Q: What chemical problem does this site pose for a binder?

A: The target, a lipocalin-like domain-containing protein from Planctomycetia, mixes positively charged arginines and lysine with nonpolar patches. A binder must bury the greasy surface without stranding those charges. Nothing here is measured in a lab: structures and outcomes alike come from computer prediction.

Q: The target is: MAIYVGIWKINEDDQYATYEFGPNEDRVGVVRVAKEDGSTEVITEVPDDEKRAYSPCARRKLLLHWRKQEFPDKTCFAS

The starting binder, an 85-residue minibinder, is: SLDDEVDLLLKLFLYVFWYVIDGKDGEMPEETQELMERYQEKHPKLVKKIEKMLDMDKEEMEKNMDKIFDDFLKDLEEEIEEEEQ

Backbone model:
Amino acid sequence: MAIYVGIWKINEDDQYATYEFGPNEDRVGVVRVAKEDGSTEVITEVPDDEKRAYSPCARRKLLLHWRKQEFPDKTCFAS
Amino acid sequence: SLDDEVDLLLKLFLYVFWYVIDGKDGEMPEETQELMERYQEKHPKLVKKIEKMLDMDKEEMEKNMDKIFDDFLKDLEEEIEEEEQ
């Protein structure tokens, strides 16, 4: 089974980078990455995602970018 | 590579999570069993945690979903750090 999650930045300041994520642009959640320690906080889950298929993937991918000190405008998780 | 393995371990975690949420009706998918067997020796701590999820029912999983995800993501990060040393 293949999993795809698009991830794109909607805001960034000295302390946080904030991203929308989801299977497409019409079904998005919001997640924030703390620049200090790489912690992620899901602010909004993808609508109608009772199985929570998307937020763990977005958190994992953003953590990888944080470890490389990257905060790209767009990225994705594809498995 | 290490990144590929970590992504497959997350995939394994998600597959087992979904299997439990669906009520554990039927046999666990063959790919899920293969991934579990593949990583049992190299990542025993992570696989053991995934196997323990099979002891939970749907209601228990749903009530503890956020903690279970957070704990697994933290453990996955620790495995990455250990492999990079």

How do they meet?

A: Through binder helices 1 and 4. Each trial is compared with the best design so far, called the reference.

Q: The first trial is D7N/Y15M, in helix 1. Binder Asp7 forms a salt bridge with target Arg60 and touches Phe77, while binder Tyr15 packs against target Met1 and hydrogen-bonds to its backbone. Would that be an upgrade?

A: No, a predicted downgrade, with no reliable bound arrangement. Either edit could be responsible.

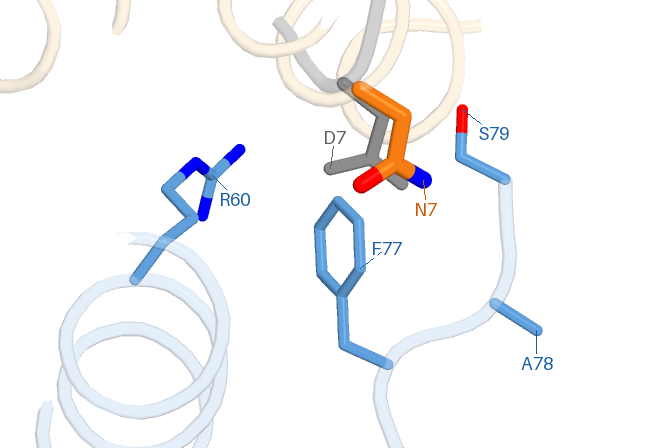
D7N overlaid on the earlier pose near target Arg60 and Phe77, with the old side chain gray, the new orange and the target blue. The close-ups each come from a single predicted structure, whose polar contacts are dashed; some don't hold up in repeat predictions, and the text doesn't count them.

Q: Binder Val6 touches target Arg60, Leu14 touches Pro56, and Trp18 covers Met1, Ile3, Lys51 and Ala53. In helix 4, Glu77 meets target Leu63. How would V6L/L14I/W18A/E77R fare?

A: Likely better, and it becomes the reference. Leu6 keeps Arg60, Ile14 adds Ala53, Ala18 retains only Lys51, and Arg77 adds a hydrogen bond to target Asp37's backbone. Binder Asp3 now pairs with Arg60 and Lys11 gains contacts with Ser79, though Tyr15 loses its hydrogen bond. The bulky tryptophan seems dispensable, but no single edit can be credited.

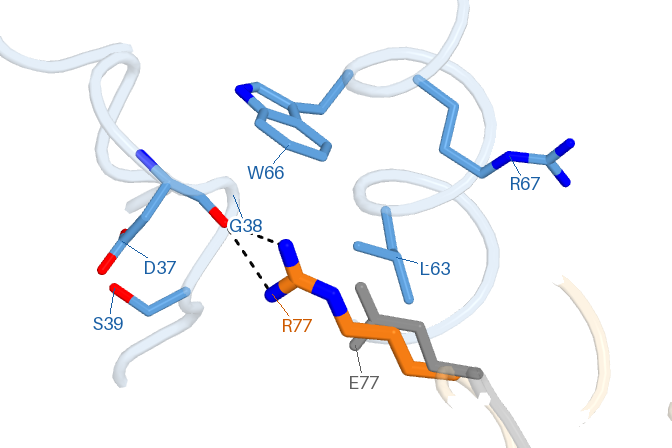
E77R beside target Asp37 and Leu63.

Q: How does D7N alone stack up, with binder Asp7 still on target Arg60 and Phe77?

A: Far behind in the prediction, with no dependable pose. In this background, the charge pairing with Arg60 appears important.

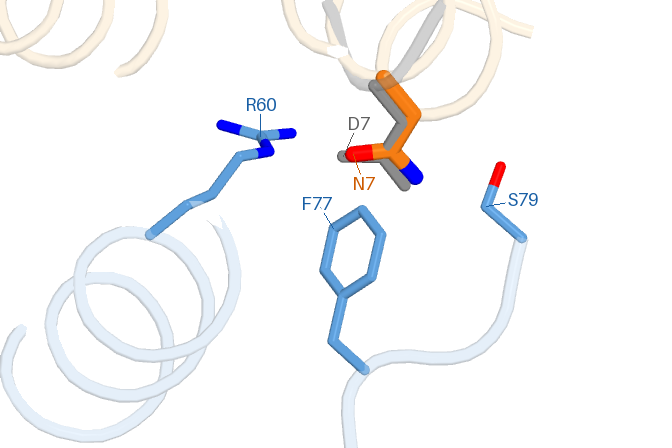
D7N overlaid on the earlier pose near target Arg60 and Phe77.

Q: Would you expect D7Q/F69Y to help? Besides Asp7, it replaces binder Phe69 in helix 4, which rests on target Arg52 and Pro56.

A: No, it should hinder engagement badly, and the placement becomes uncertain. Losing the charge may suffice, so the tyrosine cannot be judged separately.

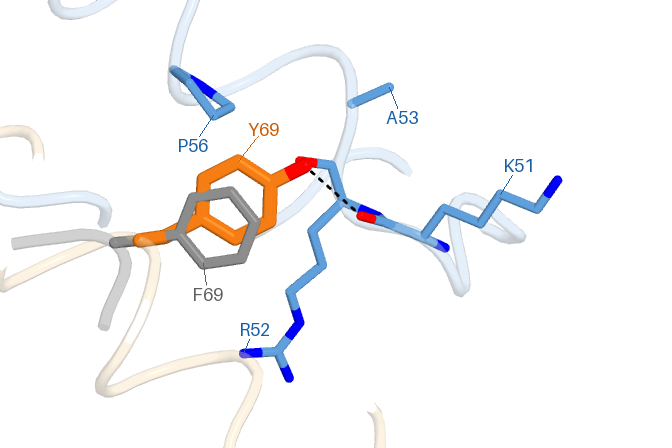
F69Y near target Arg52 and Pro56.

Q: Binder Tyr15 touches target Met1. In helix 4, Asp70 pairs with target Arg59, Leu73 lies against that arginine, and Leu76 grazes Arg60. Is Y15W/D70E/L73K/L76I stronger or weaker?

A: Predicted to be much weaker, without a settled pose. Lysine beside Arg59 could be repelled, though the other edits may contribute.

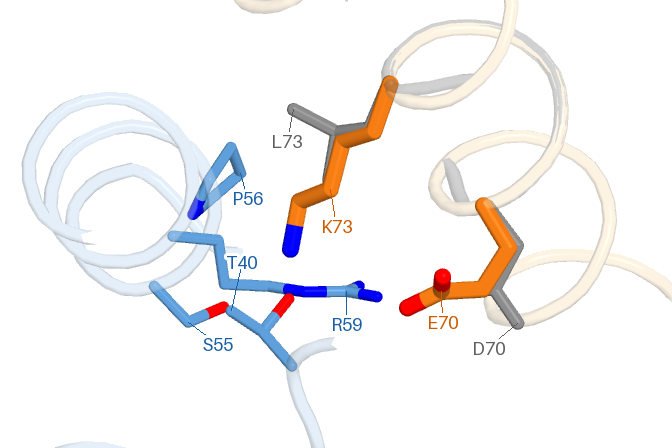
L73K and D70E overlaid on the earlier pose near target Pro56 and Arg59.

Q: Suppose I21M goes into helix 1, where binder Ile21 has no lasting target contact. An upgrade?

A: Yes, a predicted upgrade, and it is carried forward. Met21 makes no lasting contact either, so the contacts don't explain the gain.

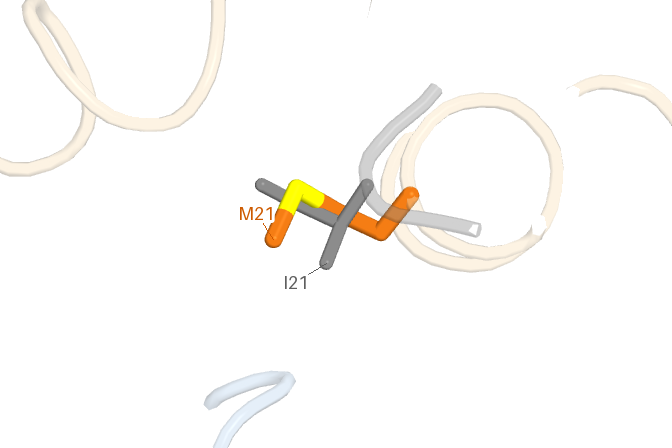
I21M, with no target residue close enough to draw.

Q: Binder Asp7 holds target Arg60 and Phe77, Tyr15 touches Met1, and Leu76 skims Arg60. How would D7Y/Y15R/L76A fare?

A: Likely far worse, with no trustworthy pose. Removing an acid and adding a base may suit this positive site poorly.

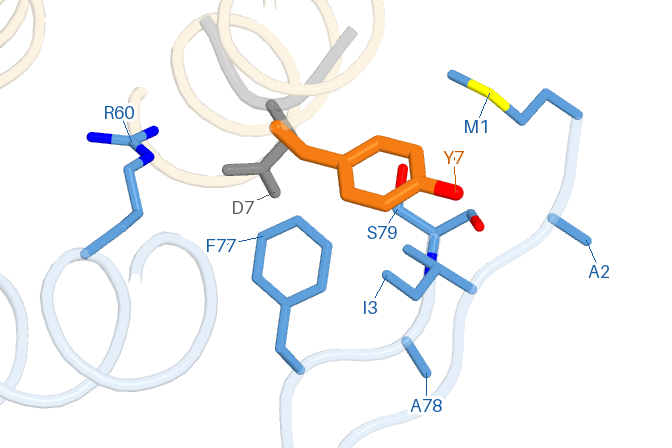
D7Y overlaid on the earlier pose near target Arg60 and Phe77.

Q: How does D7N/K11V/K52A stack up? Asp7 is as before. Binder Lys11, in helix 1, touches target Met1, Ile3 and Ser79, hydrogen-bonding to Met1 and Ser79. Binder Lys52, in helix 3, has no stable contact.

A: Far ahead in the prediction, making it the new reference. Asn7 hydrogen-bonds to Arg60 and keeps Phe77, Val11 nestles against Met1, Ile3 and Phe77, and Ala52 stays off the interface. Binder Leu12 and Glu31 gain Met1, and Leu73 gains Pro56.

D7N alone was very costly, so its companions evidently change the picture. Valine may suit the nonpolar patch better, and removing two lysines may ease repulsion, but neither effect is isolated.

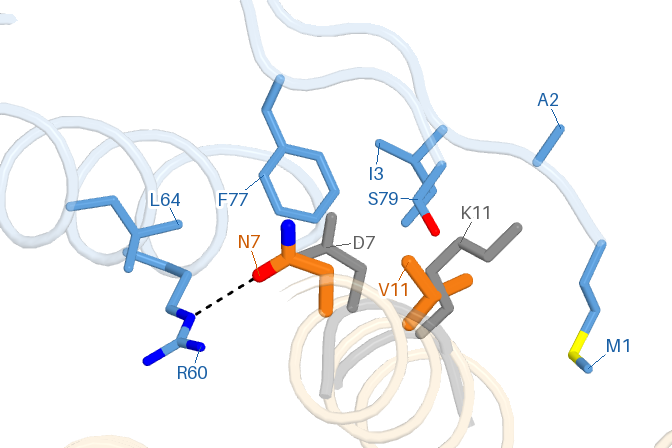
K11V and D7N among target Met1, Ile3, Arg60 and Phe77.

Q: Binder Leu10, in helix 1, sits among target Pro56, Cys57, Arg60 and Phe77. Glu31, in helix 2, touches Met1, and Leu73 spans Pro56 and Arg59. Would you expect L10Y/E31D/L73V to help?

A: No, it should be a major hindrance, leaving the pose in doubt. Tyrosine may overfill Leu10's niche, or the shorter side chains may fall short of their partners.

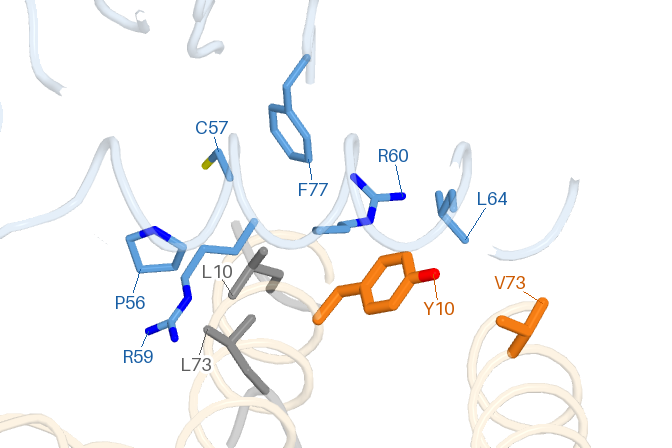
L10Y and L73V near target Pro56, Cys57, Arg59 and Phe77.

Q: In helix 1, binder Ile14 contacts target Ile3, Ala53 and Pro56, and Ala18 contacts Lys51. Is I14Y/A18D stronger or weaker?

A: Much weaker, as modelled, with no convincing pose. Aspartate could in principle pair with Lys51, but the ring may crowd the patch, or the acid may be too buried.

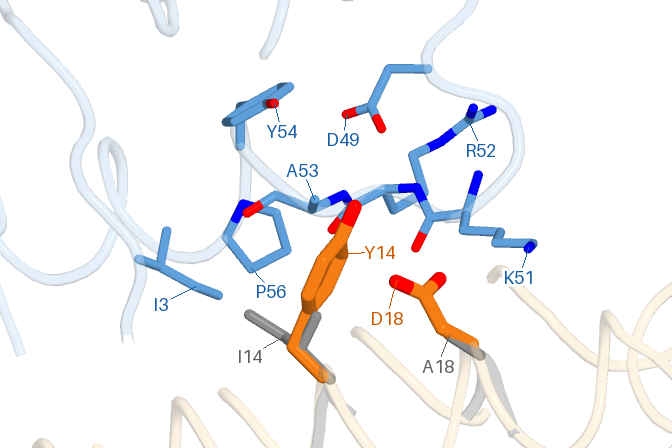
I14Y and A18D overlaid on the earlier pose near target Ile3, Lys51, Ala53 and Pro56.

Q: Binder Leu8, in helix 1, only brushes target Ser79, and Glu79, in helix 4, has no persistent contact. Would L8H/E79V be an upgrade?

A: Yes, a computed upgrade, and both edits stay. His8 still just brushes Ser79 and Val79 gains no partner, leaving the cause unclear.

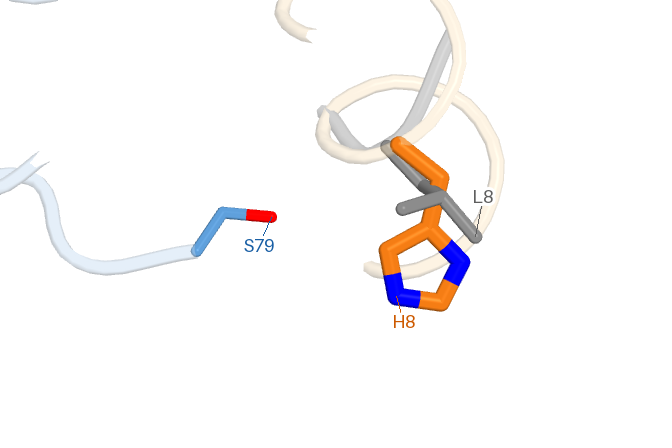
L8H beside target Ser79.

Q: Early in helix 1, binder Asp3 holds target Arg60 through a salt bridge and a backbone hydrogen bond. How would D3S fare?

A: Likely far worse, and no firm pose emerges. With position 7 now neutral, serine probably removes Arg60's remaining charge partner.

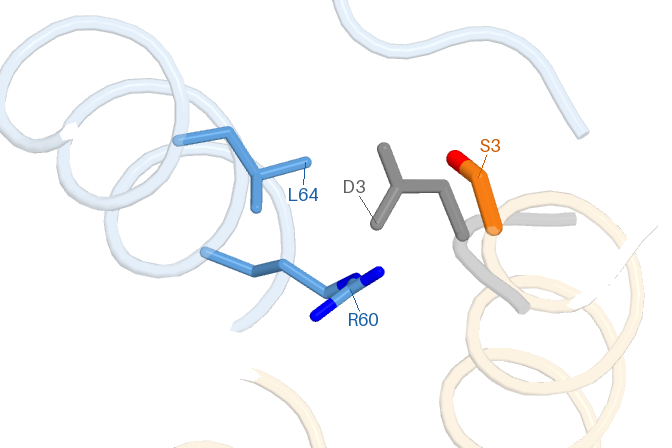
D3S overlaid on the earlier pose near target Arg60 and Leu64.

Q: Binder Tyr15 now covers target Met1 and Ile3, while Asp22, also in helix 1, pairs with Lys51. How does Y15V/D22T stack up?

A: It is predicted to fall far behind. Val15 keeps only Met1, and Thr22 loses Lys51. Binder Leu12's contact with Met1, Ile14's with Ile3 and Glu31's hydrogen bond to Met1 also vanish. Reduced packing and the lost salt bridge may both matter.

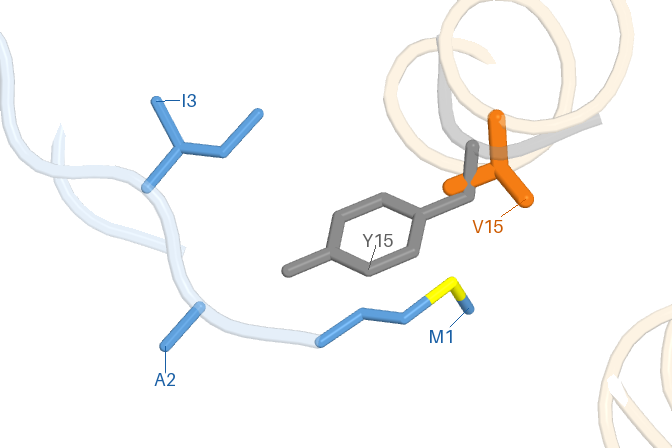
Y15V near target Met1 and Ile3.

Q: Would you expect L76H to help, given that binder Leu76 hardly reaches target Arg60?

A: No, it should hinder engagement greatly. His76 does pack against Arg60 and hydrogen-bond to it, and binder Asp66 pairs with Arg52. But binder Leu6 loses Arg60, Val11 loses Phe77 and Leu12 loses Met1. The new bond seems to come at the expense of helix 1's fit.

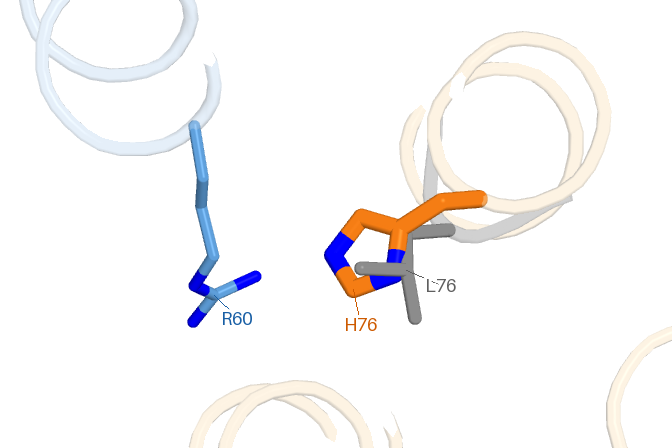
L76H beside target Arg60.

Q: In helix 4, binder Phe69 lies on target Arg52 and Pro56, and Glu84 pairs with Arg67. Is F69L/E84G stronger or weaker?

A: Weaker, by the prediction. Leu69 keeps Arg52 but misses Pro56, and Gly84 gives up the salt bridge. Binder Asp3 gains target Leu64, apparently too little to compensate.

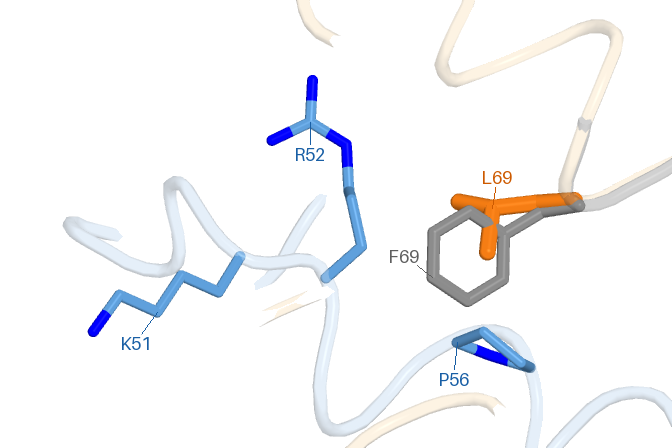
F69L near target Arg52 and Pro56.

Q: Binder Leu6 leans on target Arg60, and Thr32, in helix 2, scarcely meets Met1. Would L6T/T32I be an upgrade?

A: No, a large predicted downgrade, with the pose unresolved. Threonine may cover the arginine's hydrocarbon stem poorly, though Ile32 could share the blame.

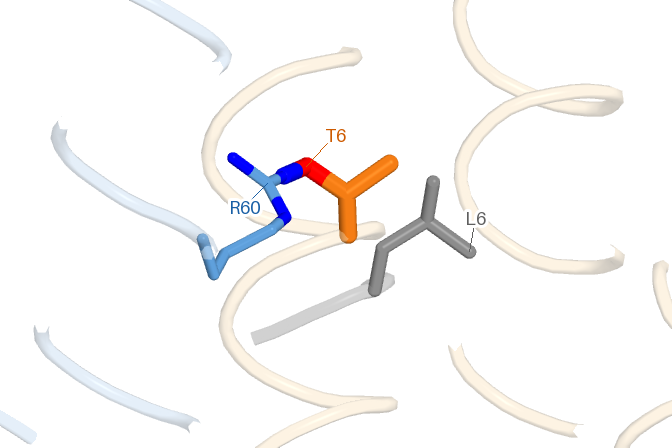
L6T beside target Arg60.

Q: Which design is best overall?

A: The one carrying V6L/D7N/L8H/K11V/L14I/W18A/I21M/K52A/E77R/E79V. It ranks far above the start, with a confidently predicted interface.

Its sequence is: SLDDELNHLLVLFIYVFAYVMDGKDGEMPEETQELMERYQEKHPKLVKKIEAMLDMDKEEMEKNMDKIFDDFLKDLREVIEEEEQ

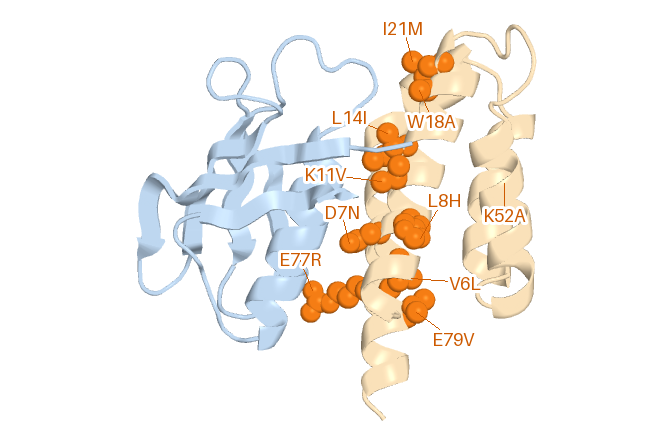
The final complex, with the target pale blue, the binder pale orange and the changed side chains as orange spheres.

Q: What does this target want from a binder?

A: The predictions favor a nonpolar center bordered by acids. Binder Leu10, Val11 and Ile14 supply aliphatic packing across target Met1, Ile3, Ala53, Pro56, Cys57 and Phe77. Binder Tyr15 adds a ring over Met1 and Ile3, while Phe69 and Leu73 cover Pro56.

Target Arg60 appears to need an acidic partner, here binder Asp3, with Leu6 and Asn7 alongside. Around the edge, binder Asp22, Asp70 and Glu84 pair with target Lys51, Arg59 and Arg67, and binder Arg77 reaches Asp37's backbone.

The predictions argue against removing Asp3's charge, placing histidine at 76, or neutralizing position 7 without accompanying changes. On weaker evidence from combined edits, they also disfavor tyrosine at 10 or 14, lysine at 73, and smaller side chains at 15 or 69.